# Minibinder mutations at the interface with a GntR family regulator

The target is a bacterial transcriptional regulator of the GntR family, and the binder is a helical protein of 93 residues.

Target sequence: MLIIVDPHSGVPVYRQLMDQIKFHITTGLLKPGDELPSTRTLSSELGVNPMTISKAYSFLEREDVVERRPGRPLVVKSLPGETIKDKKMDQLKESLSSTVTMVKQLGIEYEEALKTFRELLEDKSDATAHYKEDDK

Starting binder sequence: NSSSSAEKARRRRLKKQLIIMIKALEDFFDKNGITPNELEDLYNKYIKLRKKVRKVLSSEDDGSEEKLMELIMAAYELGGELYDFLKKLKKAQ

Predicted complex (target, then binder):
């Protein structure tokens, strides 16, 4: 795991360590279940006081980024359950809510509405805002 | 001289690191897109950072060590913000 410390950045070193570990988790270089280096090993590699690394690790534990296990290295935890995918689905549902109301008001049959939606999804030319301005 | 050679080697390592980090951020946004709006804001920070990196790496000087370190730190800070945003998505409970 690559970590680079800049003692002149104006950001405390323990914060730099936290941000870099979070970067590696977010980008997939550290995966859930991966172990962090020991405080001693990382201190030797970086030339950083072991207390500073211990502080960063303690904050990561308190933030539920990593899990402490007795007699074992800290381990990377999974991000919580709600995901970007779930947020995208919520936005889709909100957008479709008014469309569903219109379908019911127009008296369109269930199967015909589903067929129409499927056809729109399969239309490769409908991805841009320009098409919604067509006079159909 | 040898000091100049060691300095060039360190700058080359920092450049390689920065290229790897920008690629990792690119892959993140390619996988996850730019919605909801908070993620779009972070994507805009990534785009601005990527432009700065491209300018530094395309110059004949390749930027100073201090400039390369600044960009690396900015990339790490953005990664931390991305993590914290992803963690906040769990507050549906």
């Amino acid at each position: 795991m690559l970590i680079i410390v800049d003692p002149h950045s104006g950001v405390p070193v323990y914060r730099q360590l936290m941000d870099q570990i979070k970067f590696h988790i977010t980008t997939g270089l550290l995966k859930p279940g991966d172990e962090l280096p020991s405080t001693r090993t990382l201190s030797s590699e970086l030339g950083v006081n072991p207390m500073t690394i211990s502080k960063a690790y303690s904050f990561l534990e308190r933030e539920d980024v990593v899990e402490r296990r007795p007699g074992r290295p800290l381990v990377v935890k999974s991000l919580p359950g709600e995901t970007i995918k779930d947020k995208k689905m919520d936005q889709l549902k909100e957008s479709l809510s008014s469309t569903v109301t219109m379908v019911k008001q127009l008296g369109i049959e269930y199967e015909e509405a589903l067929k129409t939606f499927r056809e729109l999804l399969e239309d490769k030319s409908d991805a841009t805002a320009h098409y919604k301005e067509d006079d159909k | 001289n040898s000091s100049s050679s060691a300095e060039k080697a360190r700058r080359r390592r920092l450049k390689k690191q920065l290229i790897i980090m920008i690629k990792a951020l690119e892959d993140f946004f390619d996988k996850n897109g730019i919605t909801p709006n908070e993620l779009e804001d972070l994507y805009n920070k990534y785009i601005k950072l990527r432009k700065k990196v491209r300018k530094v790496l395309s110059s004949e000087d390749d930027g100073s060590e201090e400039k390369l370190m600044e960009l690396i730190m900015a990339a790490y800070e953005l990664g931390g913000e991305l993590y914290d945003f992803l963690k906040k998505l769990k507050k549906a409970q």

The site centers on a target helix bearing Asp19, Gln20, Lys22, Phe23 and Thr26. Leu2, Ile4 and Asp6 lie on one side, and Glu63, Val65, Leu79 and Pro80 on the other. The binder meets this surface mainly through helices 1 and 3. All structures and binding effects are computed, not measured. Each trial mutates the incumbent, the best design up to that point.

## Trial 1

For the Ala75→Val/Tyr76→Phe/Glu77→Arg variant, the predicted strength of binding grows. All three mutations lie in helix 3. Val75 rests against target Phe23, which alanine only grazed. Phe76 gives up the tyrosine's hydrogen bond to the target Leu2 backbone but packs against Leu2, Gln20 and Phe23. Arg77 removes a negative charge near target Asp19, though contact stays marginal. Binder Gly79 also gains a backbone hydrogen bond to target Thr26. Nonpolar packing and charge may both contribute, and the variant becomes the incumbent.

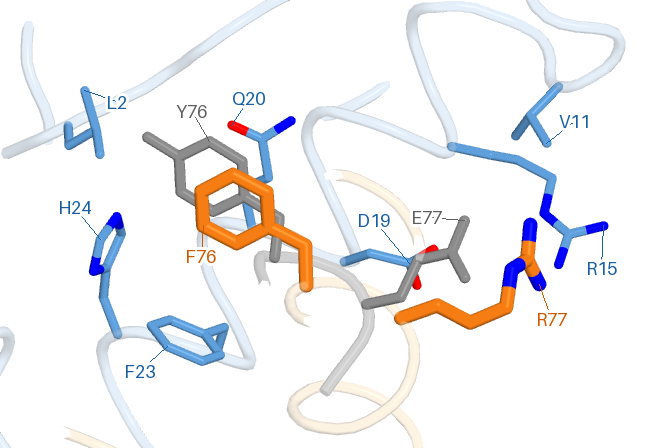
Tyr76→Phe and Glu77→Arg near target Leu2, Asp19, Gln20 and Phe23, with old side chains gray, new ones orange and target residues blue. Throughout, dashed lines are the polar contacts of just the one model drawn; the text counts only contacts that most of the models share.

## Trial 2

The binder bearing Glu66→Arg/Gly80→Ser is predicted to stick to the target better than the incumbent. Glu66 had no stable partner, whereas Arg66 forms a salt bridge with target Asp6. Further along helix 3, Ser80 fits against target Asp19 and Lys22, which glycine scarcely reached, and hydrogen-bonds to Asp19. Both mutations give an acidic target residue a complementary partner, and both are carried forward.

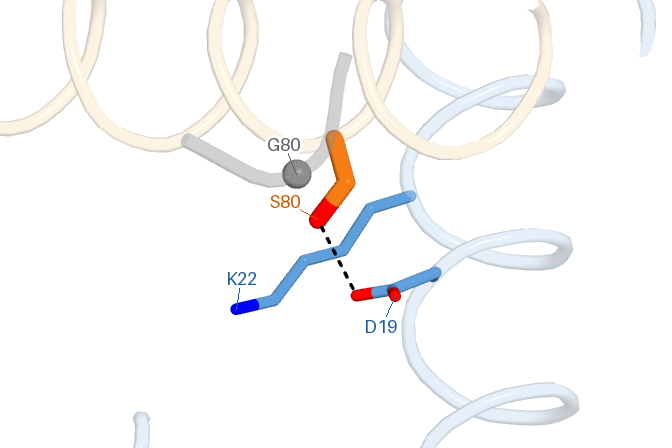
Gly80→Ser beside target Asp19 and Lys22.

## Trial 3

The Met73→Phe/Leu86→Phe/Gln93→Leu variant is expected to bind less strongly. Phe73 keeps the methionine's contacts with target Ile4 and Asp6 and adds Gln16. Phe86 adds target Thr83 to Leu79 and Ile84, and the terminal Leu93 reaches target Lys87. However, the binder loses the Arg66 salt bridge and Asn32's backbone hydrogen bond to target Lys88. The added bulk may disturb these polar contacts, and the incumbent stays.

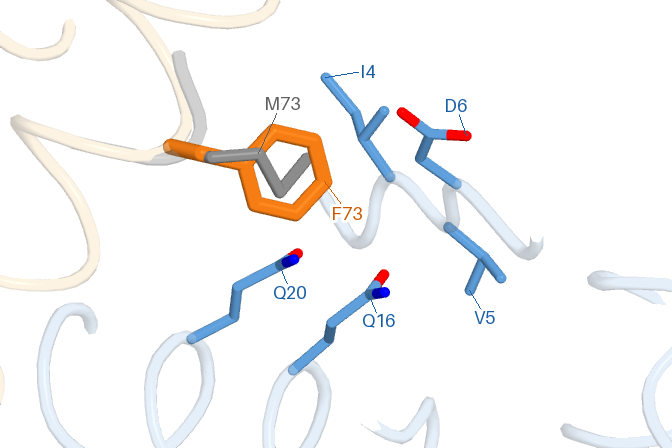
Met73→Phe near target Ile4, Asp6 and Gln16.

## Trial 4

If Phe28→Leu/Phe76→Leu/Lys90→Asp were introduced, predicted binding would be compromised. Leu28, in helix 1, touches target Thr27 as well as Thr26, and Asp90 adds a hydrogen bond to target Thr83. Leu76 retains target Gln20 and Phe23 but loses Leu2. The backbone hydrogen bonds from binder Gly79 and Tyr83 to target Thr26 disappear, suggesting that helix 3 sits less well. The variant is discarded.

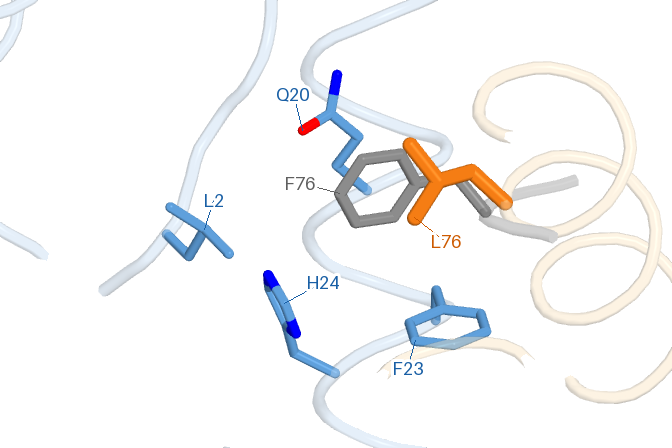
Phe76→Leu among target Leu2, Gln20 and Phe23.

## Trial 5

For Ile20→Leu/Pro36→Glu/Lys90→Arg, computed binding to the target is higher. Neither residue at binder position 20 makes a lasting contact. Glu36, in a loop, abandons the proline's contact with target Lys87, and Arg90 only brushes target Pro80, Gly81 and Glu82, where lysine lay against Pro80. Binder Asn32 and Leu82 also lose contacts. These changes do not explain the gain, but the variant becomes the incumbent.

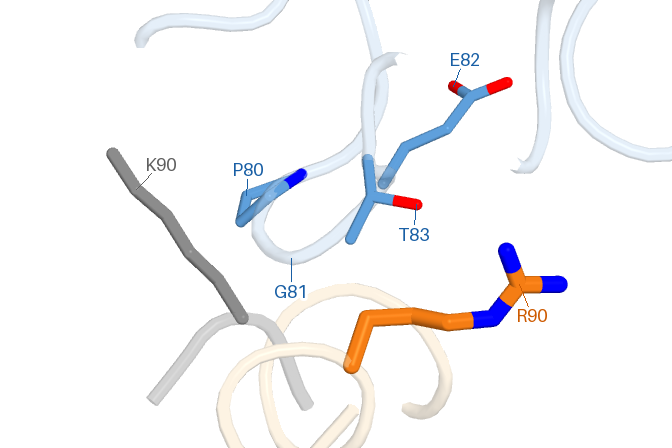
Lys90→Arg beside target Pro80, Gly81 and Glu82.

## Trial 6

For the Phe76→Leu/Arg90→Lys variant, the modelled strength of binding shrinks. Leu76 meets target Gln20 and Phe23, as phenylalanine does, and Lys90 regains its contact with target Pro80. Leucine at 76 has now appeared in two setbacks, so an aromatic ring may fit this surface better, although the return to lysine could also be responsible. Neither mutation is kept.

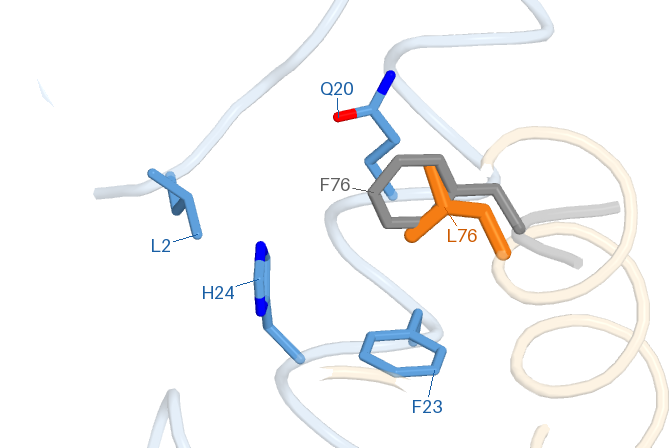
Phe76→Leu near target Gln20 and Phe23.

## Trial 7

The binder bearing Lys48→Ala/Glu81→Lys/Lys87→Val is predicted to hold the target about as well as the incumbent. Binder positions 48 and 81 make no sustained contact before or after. Val87 still lies against target Pro80 but cannot supply the lysine's hydrogen bond to the target Glu63 backbone. That bond appears dispensable in this combination. The incumbent is retained.

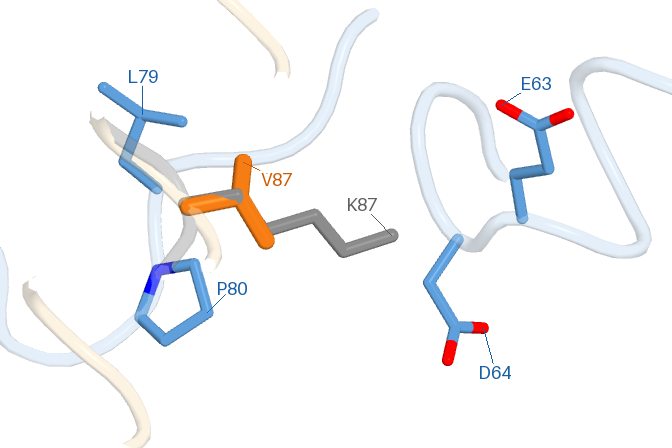
Lys87→Val near target Glu63 and Pro80.

## Trial 8

The Ser80→Gly/Leu82→Asn variant is expected to bind less strongly. Glycine forfeits the hydrogen bond and close fit at target Asp19 and Lys22, while Asn82, like leucine, only skims target Thr26. Both backbone hydrogen bonds to Thr26 are lost. The result is consistent with a useful Ser80, but glycine and asparagine are both poor helix formers and may also loosen helix 3. The incumbent stays.

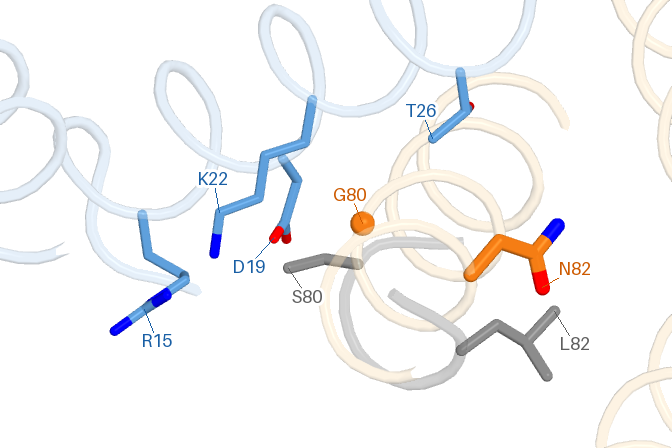
Ser80→Gly and Leu82→Asn near target Asp19, Lys22 and Thr26.

## Trial 9

If Ile72→Val/Arg77→Lys were introduced, predicted binding would be essentially untouched. The shorter Val72 largely withdraws from target Ile4, though binder Met69 and Met73 still cover that residue. Lys77 preserves the positive charge and a faint contact with target Asp19. These conservative mutations seem tolerated, but neither is adopted.

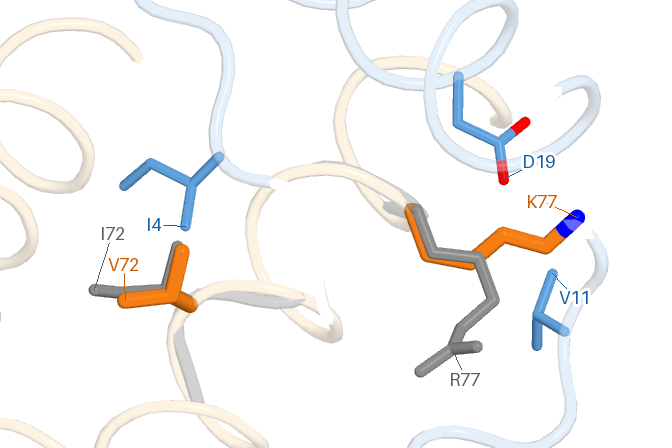
Arg77→Lys and Ile72→Val near target Ile4, Val11 and Asp19.

## Trial 10

For Leu25→Met/Met69→Ala/Tyr83→Gln, predicted binding is far lower. The complex cannot be modelled reliably, so only the old contacts are informative. Leu25 lies against target Phe23, and Met69 against target Ile4 and Asp6. Tyr83 nestles among target Lys22, Ile25, Val65 and Leu79, a largely nonpolar surface that glutamine would probably fill poorly. Losing this ring is a plausible cause, though all three mutations alter interface packing. The variant is rejected.

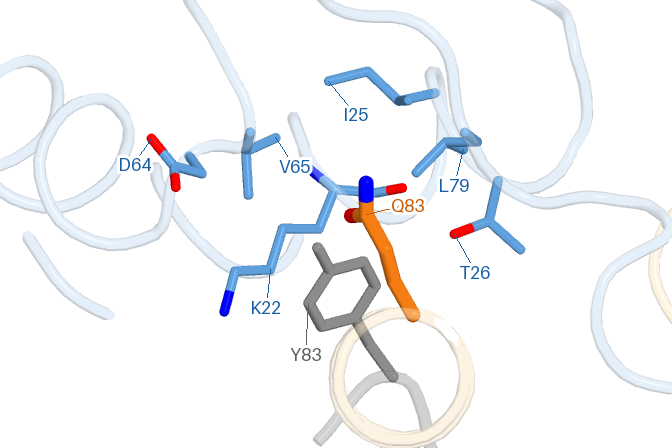
Tyr83→Gln with target Lys22, Ile25, Val65 and Leu79.

## Trial 11

For the Ala24→Pro/Arg66→Ile variant, the computed strength of binding falls. Pro24 still touches target Thr27, but proline tends to distort a helix, and nearby binder Phe28 loses target Thr26, as does the Tyr83 backbone hydrogen bond. Ile66 cannot form the salt bridge to target Asp6 and finds no other partner. Either mutation could account for the decline, and neither is kept.

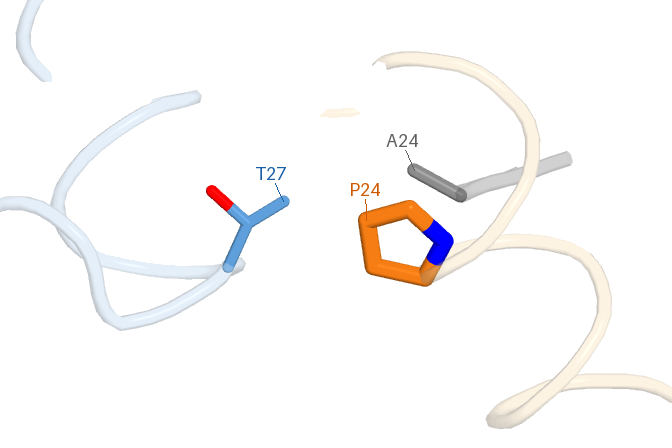
Ala24→Pro beside target Thr27.

## Trial 12

The binder bearing Arg66→Phe/Gly79→Gln/Asp84→Gly is predicted to stick far worse than the incumbent, and no dependable bound arrangement emerges. The mutations remove the charges that pair Arg66 with target Asp6 and Asp84 with target Lys22. They also add a side chain at position 79, where the binder backbone approaches target Thr26 closely enough to hydrogen-bond. Crowding and lost charge pairing are both plausible causes. The incumbent stays.

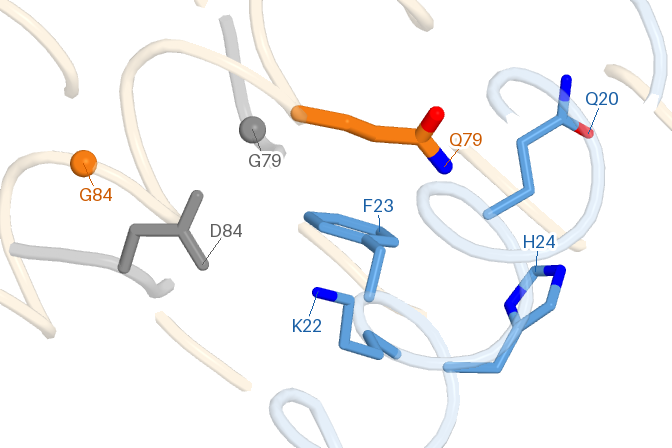
Gly79→Gln and Asp84→Gly with target Gln20, Lys22, Phe23 and His24.

## Trial 13

The Ser80→Glu/Asp84→Asn/Leu86→Val variant is expected to bind less strongly. Glu80 gains a salt bridge to target Lys22 but replaces the hydrogen bond to Asp19 with an encounter between like charges. Asn84 escapes the aspartate's repulsion from target Glu63, yet reduces its own salt bridge with Lys22 to a hydrogen bond. Val86 contacts target Ile84 instead of Leu79. The new charge arrangement may suit the site less well, and the variant is dropped.

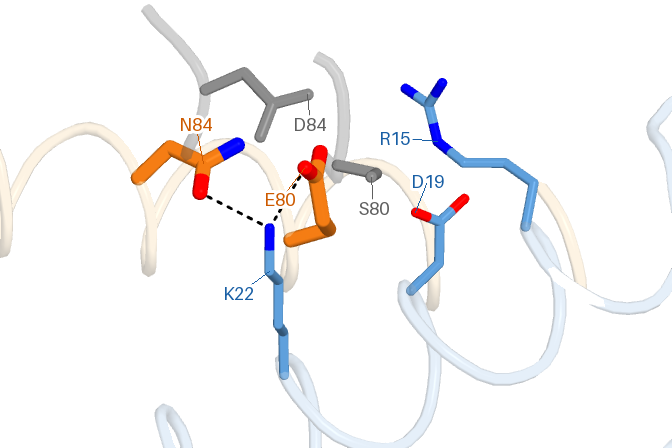
Ser80→Glu and Asp84→Asn near target Asp19 and Lys22.

## Trial 14

If Met21→Val/Val75→Trp/Asp84→Asn were introduced, predicted binding would be severely compromised. Val21 maintains contact with target Phe23, but Trp75 makes less contact with that ring than the much smaller valine did. Asn84 again offers target Lys22 a hydrogen bond in place of a salt bridge, and the Tyr83 backbone loses its bond to target Thr26. Tryptophan may be too large here, though its effect is not isolated. The incumbent is unchanged.

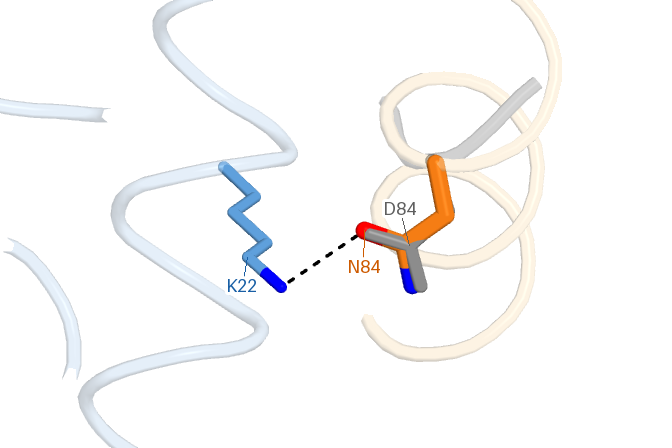
Asp84→Asn beside target Lys22, with the old binder laid onto the new pose.

## Trial 15

For Phe76→Trp/Lys91→Tyr, modelled binding is much lower. Trp76 keeps target Gln20 and Phe23 and extends to Ile4, while binder Met73 loses Ile4 and touches Gln16. Position 91 remains peripheral, exchanging a glancing contact with target Pro80 for one with Asp64. The larger ring at 76 may displace its neighbor from Ile4. The variant is set aside.

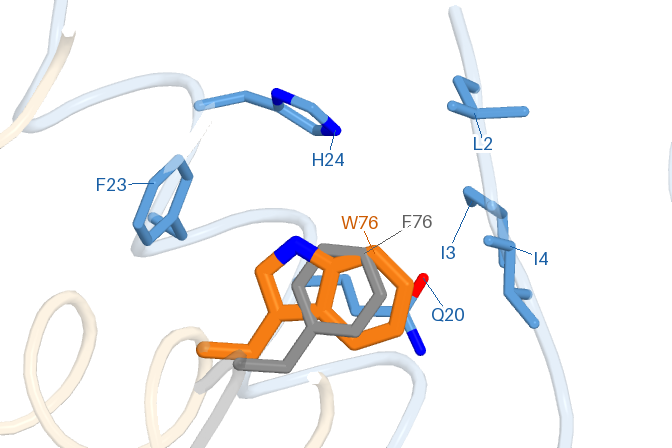
Phe76→Trp among target Ile4, Gln20 and Phe23.

## Trial 16

For the Phe76→Trp/Arg77→Gln/Leu82→Asn variant, the predicted strength of binding shrinks sharply. Trp76 again reaches target Ile4 as binder Met73 loses it. Gln77 removes the positive charge near target Asp19, Asn82 drifts from target Thr26, and both backbone hydrogen bonds to Thr26 disappear. Two large losses with different accompanying mutations point to tryptophan as a poor fit at 76. The incumbent stays.

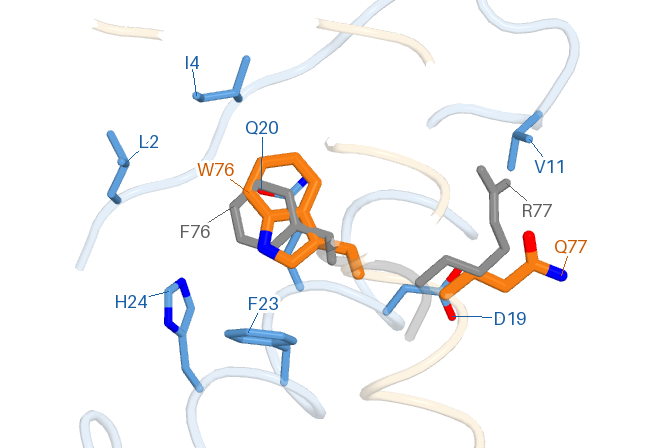
Phe76→Trp and Arg77→Gln near target Ile4, Asp19, Gln20 and Phe23.

## The final design

The best design is the trial 5 variant, which carries Ile20→Leu/Pro36→Glu/Glu66→Arg/Ala75→Val/Tyr76→Phe/Glu77→Arg/Gly80→Ser/Lys90→Arg. It is predicted to bind far better than the starting binder, and its interface is modelled with confidence.

Final binder sequence: NSSSSAEKARRRRLKKQLILMIKALEDFFDKNGITENELEDLYNKYIKLRKKVRKVLSSEDDGSERKLMELIMAVFRLGSELYDFLKKLRKAQ

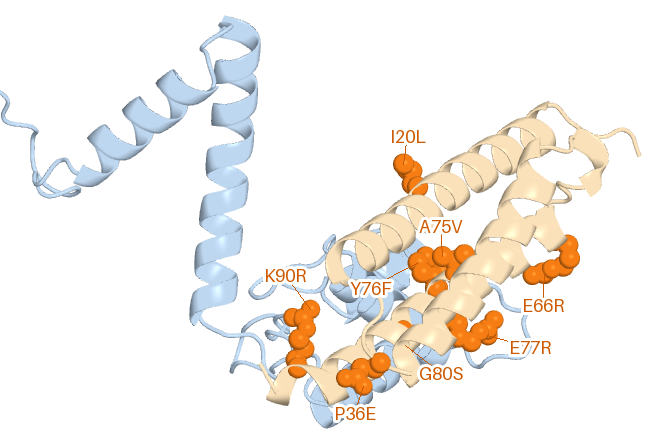
The final complex, with the target pale blue, the binder pale orange and side chains that differ from the start as orange spheres.

## What the predictions favor

Because every trial combines mutations, preferences at single positions remain inferences. The predictions favor a closely fitted nonpolar core, built mostly on helix 3. Binder Met21, Leu25, Val75 and Phe76 surround target Phe23, while Met69 and Met73 cover target Ile4. Binder Tyr83 supplies a ring for the surface formed by target Lys22, Ile25, Val65 and Leu79. Size appears to matter at 76, where variants with leucine fare worse than those with phenylalanine, and those with tryptophan far worse.

Around this core, the favored design matches the target's polar groups: a positive residue at 66 for Asp6, a small neutral hydrogen-bond donor at 80 for Asp19, and an acid at 84 for Lys22. Glycine at 79 probably lets helix 3 approach target Thr26, whose hydrogen bonds to the binder backbone vanish in several variants with lower predicted binding. Binder positions 48, 72, 81 and 87 appear tolerant of the substitutions tried, and 77 accepts either arginine or lysine.

The predictions argue against tryptophan at 75 or 76, an acid at 80, removal of the charges at 66 and 84, and loss of the ring at 83. Proline at 24 and asparagine at 82, both unfavorable in helices, are also suspect. Added contacts alone do not ensure better predicted binding, particularly when they come at the expense of existing ones.